# A minibinder at the helical surface of a DksA/TraR zinc finger protein

The target was a zinc finger DksA/TraR C4-type domain-containing protein from Actinomycetes.

Target sequence: MRTGRAEVMPGMSDSSDDAAFSSAEREAIRERLAAERAETSARIAALNREFEAIVASHALVAVDDEHDPEGSSTAFERAHTAALLTQARDHLIALDEALERLDRGGYGRCAVCGEPIPAERLEARPTATTCVRCATAHPR

Starting binder sequence: SAKEEMLELLEIVDRAGKAFMKKYQSVAKKSKNKKEREKLFEEKYGNNPEFMKYYDELEKVLQ

In silico complex, binder last:
Amino acid sequence: MRTGRAEVMPGMSDSSDDAAFSSAEREAIRERLAAERAETSARIAALNREFEAIVASHALVAVDDEHDPEGSSTAFERAHTAALLTQARDHLIALDEALERLDRGGYGRCAVCGEPIPAERLEARPTATTCVRCATAHPR
Amino acid sequence: SAKEEMLELLEIVDRAGKAFMKKYQSVAKKSKNKKEREKLFEEKYGNNPEFMKYYDELEKVLQ
């Protein structure tokens, strides 16, 4: 009696639960994630340079605490740059985690419900870890 | 140094979160100096002790 009848067709064994992406598709996604990672790294470097320039500019302002509109402007700029830098660093982490999921498996699956994340959503946000429904129910 | 200031700012921004930072930046953008920034932030958010804590921490670094 052959129990090998459960042998799946090659397509089924090639696309276990992943159903989402072929090897060629995964390579294209990897290239996109890597490109966005490089772009984000370059943005982080630029923000660091901008912050250093703002600090240097602040140090050159004649300090009169009562009449310091330039000091107030650099406070906004430094806080704004720090916020942008935090967002870029978080995005870089998300990109690295997406690349890891692509290598290890699980990329394109919702972390909450397990359903495939719609391709349209991944096109707009390649680091997405939740489908639209779960993202809406868990906005954090 | 600029690097030390950056690291302190990033740590505060991470703890304070997006909601606080958006409010701080809106106030700071509208304000002409530190005194006006403090007055406006306290006027809008002074009843929130957690926001006032992060405001004070951030201003100490930005001085």

All structures and binding effects described here were inferred by computation, not measured.

## Binder helices and the target's nonpolar face

The first step made two replacements in the starting binder, A28E and Q63N. A28 had rested against target F76, while Q63 had only grazed target H58. Following the pair, predicted binding was greatly reduced. No reliable complex emerged, possibly because a carboxylate was poorly suited to lying against an aromatic ring. The starting binder remained the template, the best design so far and the basis for the next step.

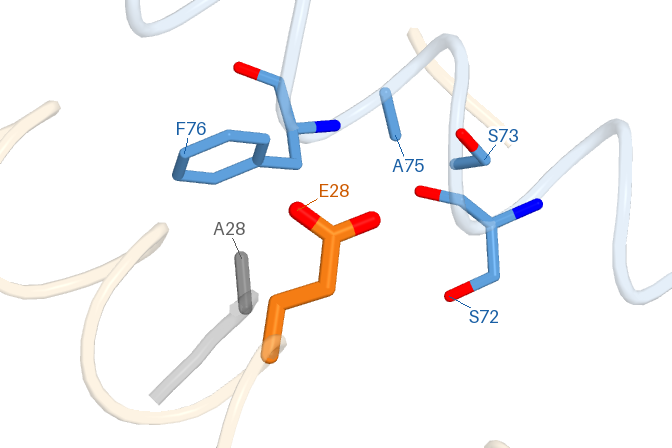
A28E overlaid on the template's pose near target S72, A75 and F76, with the old side chain gray, the new one orange and target residues blue. Each close-up shows one of several predicted models, with close polar atoms joined by dashes; some don't hold up in repeat predictions, and the text doesn't count them.

L10D replaced a helix 1 leucine that had nestled among target A82, L85 and R89. The binder bearing it was predicted to engage the target far less tightly than the template did, and its placement became uncertain. Aspartate probably cost more in lost hydrophobic contact than any attraction to target R89 could repay.

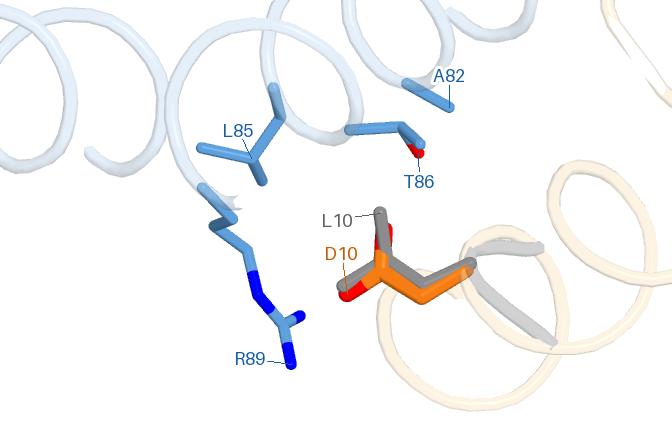
L10D overlaid on the template's pose beside target A82, L85, T86 and R89.

N33F and L62S came next. Binder N33 had formed a backbone hydrogen bond with target S72, and L62 had lain against target A75 and R78, with a backbone hydrogen bond to the latter. Computed affinity turned out much lower, with no well-defined complex. Serine may have been too small and polar to stand in for leucine, though the bulkier loop residue could also have mattered.

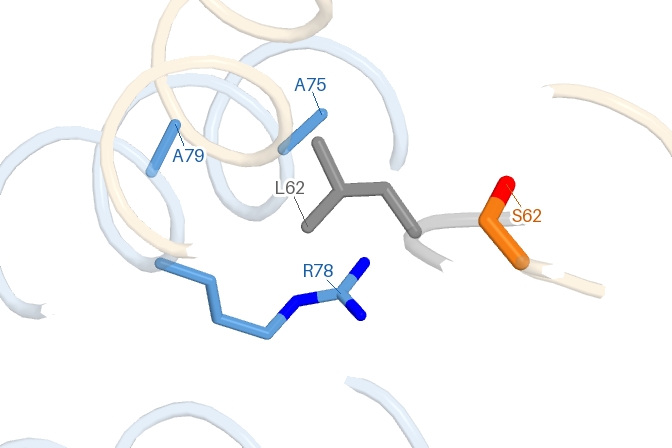
L62S superimposed on the template's pose near target A75, R78 and A79.

M21L and V61Y altered a methionine in contact with target A79 and a valine at the fringe of target R78. With both in place, the binder was expected to bind much worse. It could not be positioned with confidence, so no contacts were available to explain the loss.

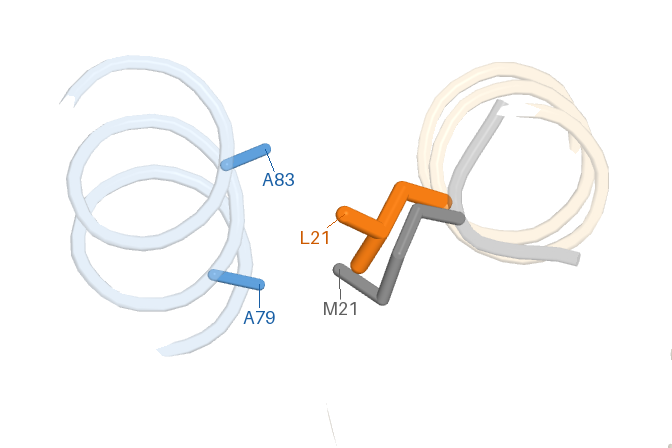
M21L laid onto the template's pose beside target A79 and A83.

A2E and M6L changed the start of helix 1, where A2 had met target E52 and V55, and M6 had met target F51 and L85. Compared with the template, the pair was predicted to reduce affinity sharply, and no dependable binding mode was found. Repulsion between the new glutamate and target E52 was one plausible cause, and a poorer fit of branched leucine another.

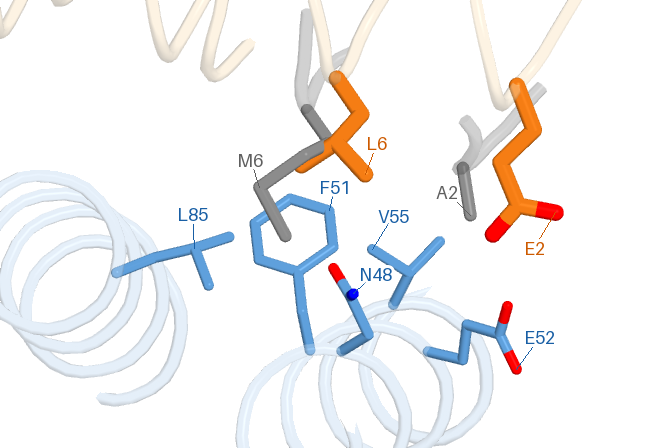
M6L and A2E overlaid on the template's pose among target F51, E52, V55 and L85.

## The target helix around F76 and A79

Q25T shortened a helix 2 residue that had touched target F76 and H80 and hydrogen-bonded to the histidine. Following this replacement, predicted binding was enhanced. T25 lost the hydrogen bond but kept both neighbors and added target A79. Elsewhere, binder V13 gained contact with target A82, and binder M21 with target A83. Closer nonpolar packing apparently outweighed the polar bond, and this variant became the template.

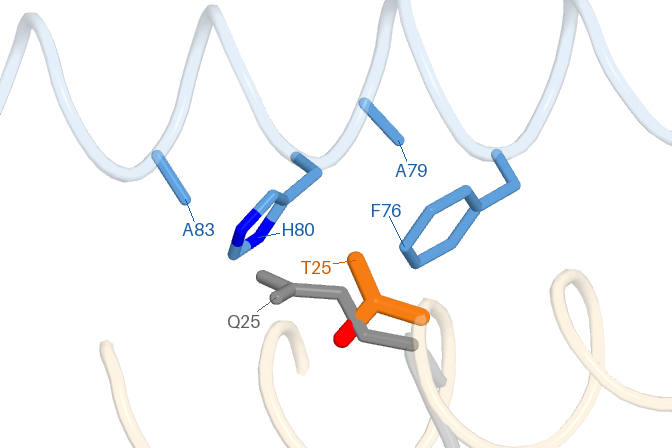
Q25T beside target F76, A79, H80 and A83.

V13I was combined with N33S. V13 had sat against target A82 and T86, while N33 now only brushed target D68 and S72. The resulting binder was modelled as engaging the target more tightly than the template did. I13 kept the same partners, and S33 restored a backbone hydrogen bond to target S72. Fuller packing from the extra carbon, a better-seated loop, or both may have helped. Both replacements were carried forward.

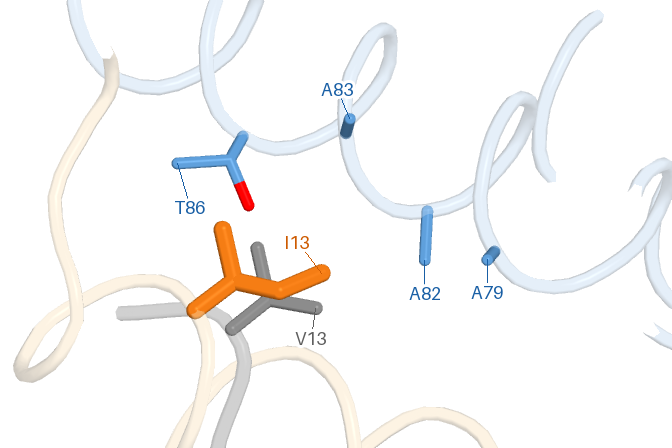
V13I facing target A79, A82, A83 and T86.

T25L and S31A followed. T25 had contacted target F76, A79 and H80, and S31 had made a backbone hydrogen bond to target S72. Predicted affinity turned out higher. L25 retained those neighbors, whereas A31 only skimmed target S72. Binder L62 gained contact with target A75, and binder A28 lost contact with target F76. Leucine plausibly covered this largely nonpolar patch better, although its effect was not isolated. The pair entered the template.

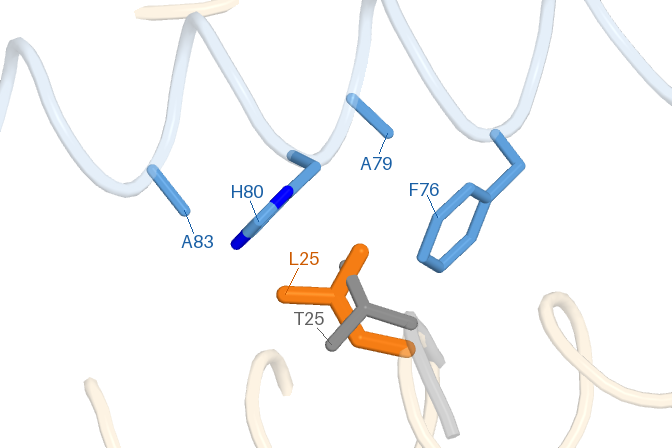
T25L among target F76, A79, H80 and A83.

Y24V and Q63T replaced a tyrosine resting on target A79 and a terminal glutamine scarcely touching target H58. With these in place, much weaker binding was expected. V24 met target F76 instead, and T63 had no lasting contact. Binder I13 and M21 picked up contacts with target alanines, but L25 lost target A79 and K29 lost target F76. Removing the large ring may have changed how helix 2 sat.

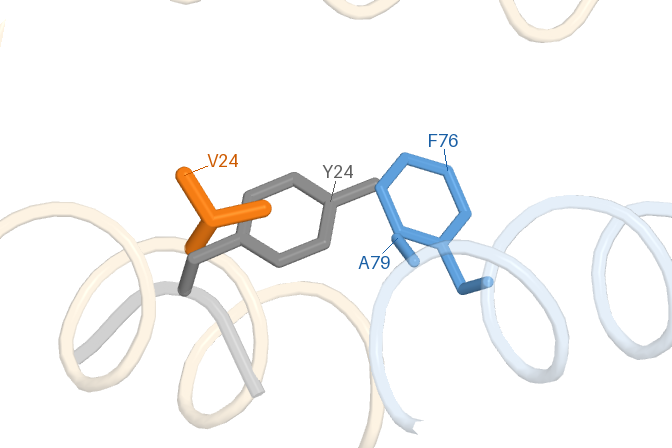
Y24V near target F76 and A79.

M21G and L25Y both fell in helix 2, where M21 had lightly touched target A79 and A83, and L25 had covered target F76, A79 and H80. Relative to the template, they were predicted to reduce affinity greatly, leaving the complex unresolved. Glycine could have destabilized the helix, and tyrosine could have been too large for the site.

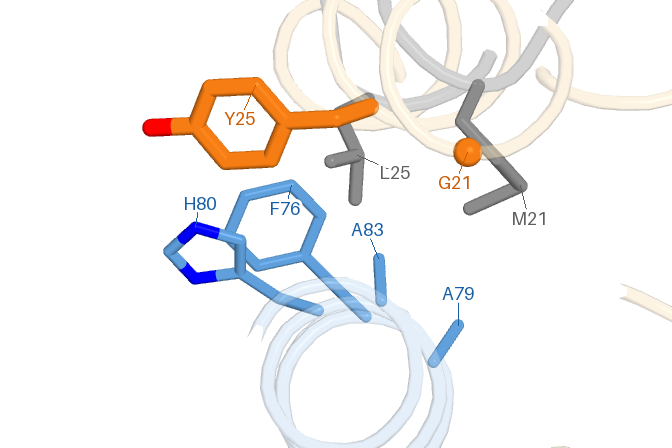
L25Y and M21G with target F76, A79, H80 and A83.

## Contacts near target S72 and R78

K29F and L62F introduced aromatic rings. K29 had leaned on target F76, and L62 on target A75 and R78. Following the replacements, computed binding was strongly reduced. Yet F29 still met target F76, and F62 kept its partners and backbone hydrogen bond while adding target A79. Only binder L10's contact with target A82 was lost, so the contacts did little to explain the result.

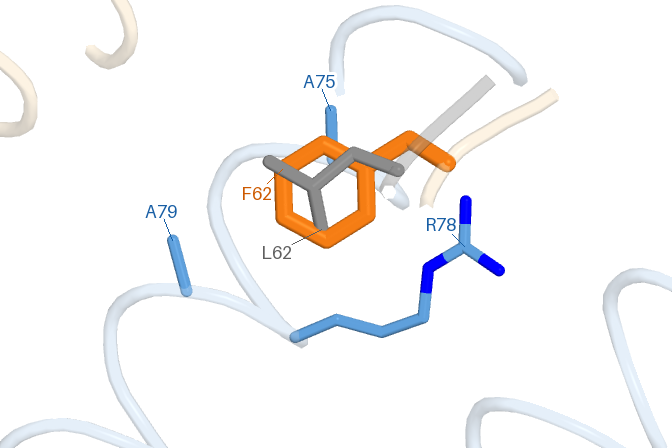
L62F against target A75, R78 and A79.

A31H enlarged a loop residue that had made glancing contact with target S72. The binder bearing it was predicted to hold the target far less tightly than the template did, and no settled arrangement emerged. Since serine and alanine had both been accommodated, the loop may have lacked room for a ring.

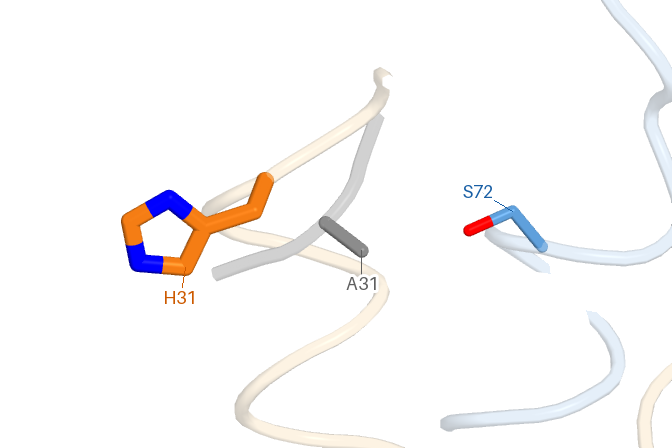
A31H superimposed on the template's pose near target S72.

R37I removed a helix 3 arginine that had hydrogen-bonded to target S72. Modelled affinity came out much lower, and the binder had no reliable placement. Isoleucine's side chain has neither arginine's reach nor its hydrogen-bond donors, which suggested that this polar link helped to position the binder.

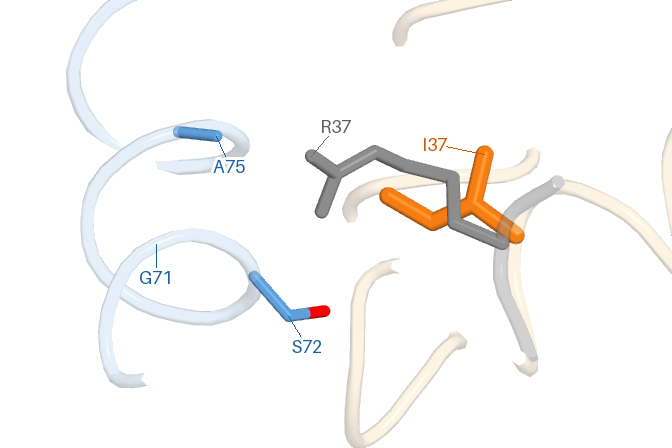
R37I laid onto the template's pose beside target G71, S72 and A75.

L25A and L62S trimmed two leucines, the first from against target F76, A79 and H80, the second from against target A75 and R78. With both in place, the binder was expected to bind far worse. Its position became uncertain, probably through loss of nonpolar surface at one or both sites.

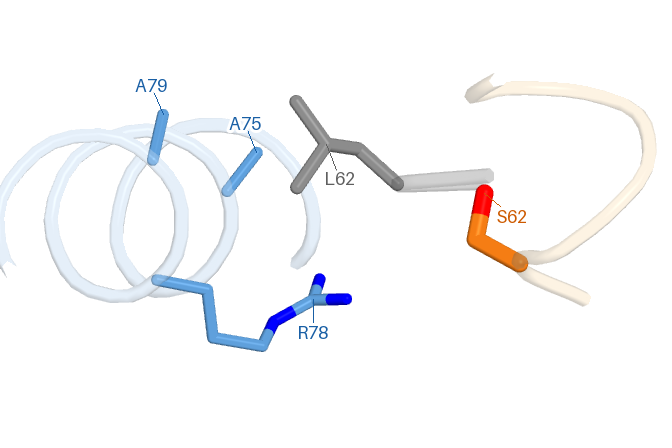
L62S overlaid on the template's pose among target A75, R78 and A79.

## The patches at target F51 and A79

E5T was paired with M21I. E5 had lain along target F51 and R78, forming a salt bridge with the arginine, while M21 had just reached target A79 and A83. The pair was predicted to lower affinity steeply relative to the template, and gave no trustworthy complex. Losing the salt bridge was a likely contributor, and both new residues are β-branched, which can weaken helices.

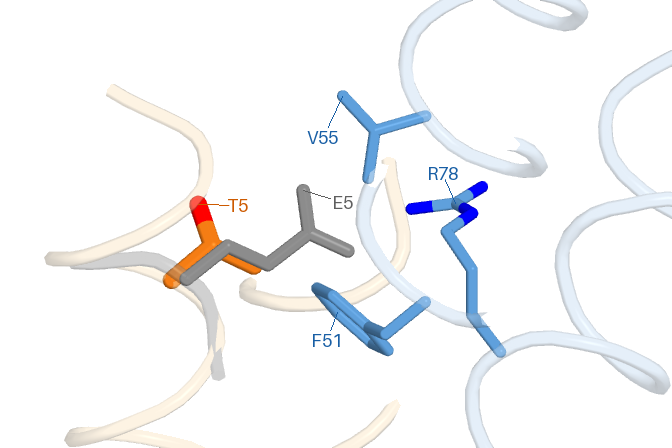
E5T superimposed on the template's pose near target F51, V55 and R78.

Y24V was then combined with K32N. Y24 had contacted target A79, and K32 had grazed target D68 and S72. Following this step, predicted binding was greatly reduced. Neither new residue held a steady contact, although binder M21 gained one with target A79. As Y24V had now fared poorly with two different peripheral partners, loss of the tyrosine seemed the likelier cause.

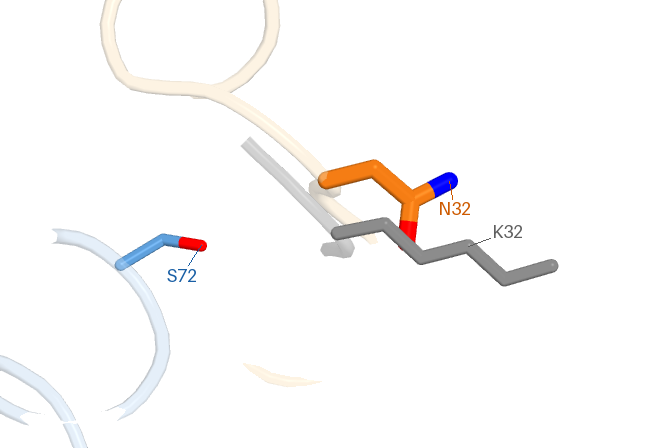
K32N near target S72.

L9Y and M21V replaced a leucine lodged against target F51 and A82 and the methionine bordering target A79 and A83. This binder was computed to engage the target much less tightly than the template did, with no clear binding mode. Tyrosine may have crowded the leucine's site, though valine could also have weakened helix 2.

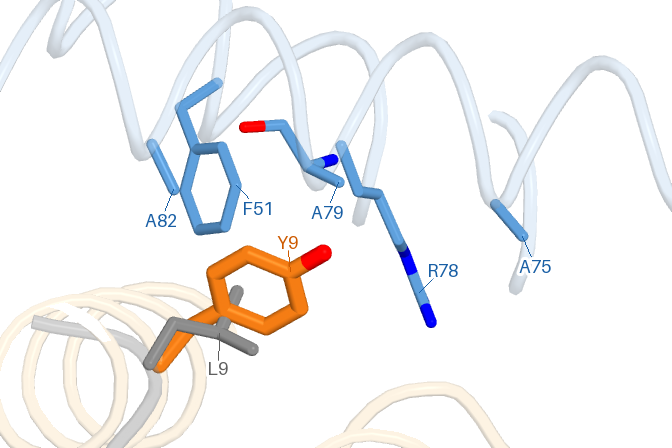
L9Y laid onto the template's pose among target F51, R78, A79 and A82.

## The interface as a whole

The best design carried V13I, Q25L (by way of threonine), S31A and N33S. It was predicted to bind far better than the starting binder, with a confidently modelled interface.

Final binder sequence: SAKEEMLELLEIIDRAGKAFMKKYLSVAKKAKSKKEREKLFEEKYGNNPEFMKYYDELEKVLQ

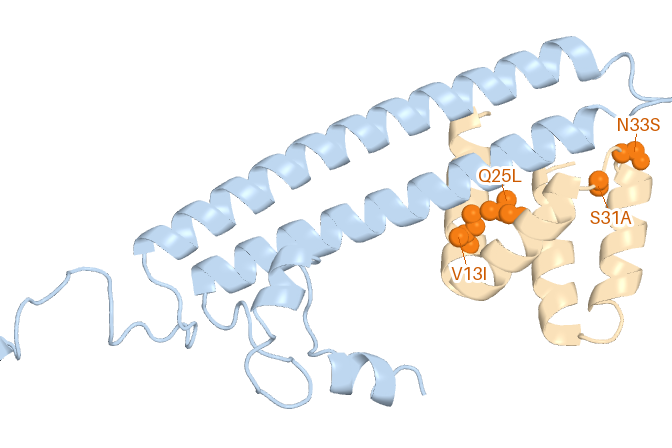
The final complex, with the target pale blue, the binder pale orange and side chains that differ from the start as orange spheres.

The predictions favored a nonpolar stripe along binder helix 1, with M6, L9, L10 and I13 covering target F51, A82, L85 and T86. Beside it, they favored a small A2 next to target E52 and an acidic E5 paired with target R78. Binder D14 lay near the like-charged target D90, but no step tested it.

On helix 2, the preferred combination was a large Y24 against target A79, a medium-sized aliphatic L25 across target F76, A79 and H80, a small A28, and K29 along target F76. Binder L62 supplied aliphatic contact with target A75 and R78. Around target S72, the predictions favored small residues at binder positions 31 and 33, with hydrogen bonds involving S33 and R37.

The clearest things to avoid, each tested alone, were aspartate at binder position 10, histidine at 31 and isoleucine at 37. Paired replacements argued more tentatively against shrinking Y24, L25 or L62, or placing aromatic rings at 9, 25, 29, 33 or 62. They also favored keeping M21: its contact with the target was slight, yet every variant that replaced it was predicted to bind far worse.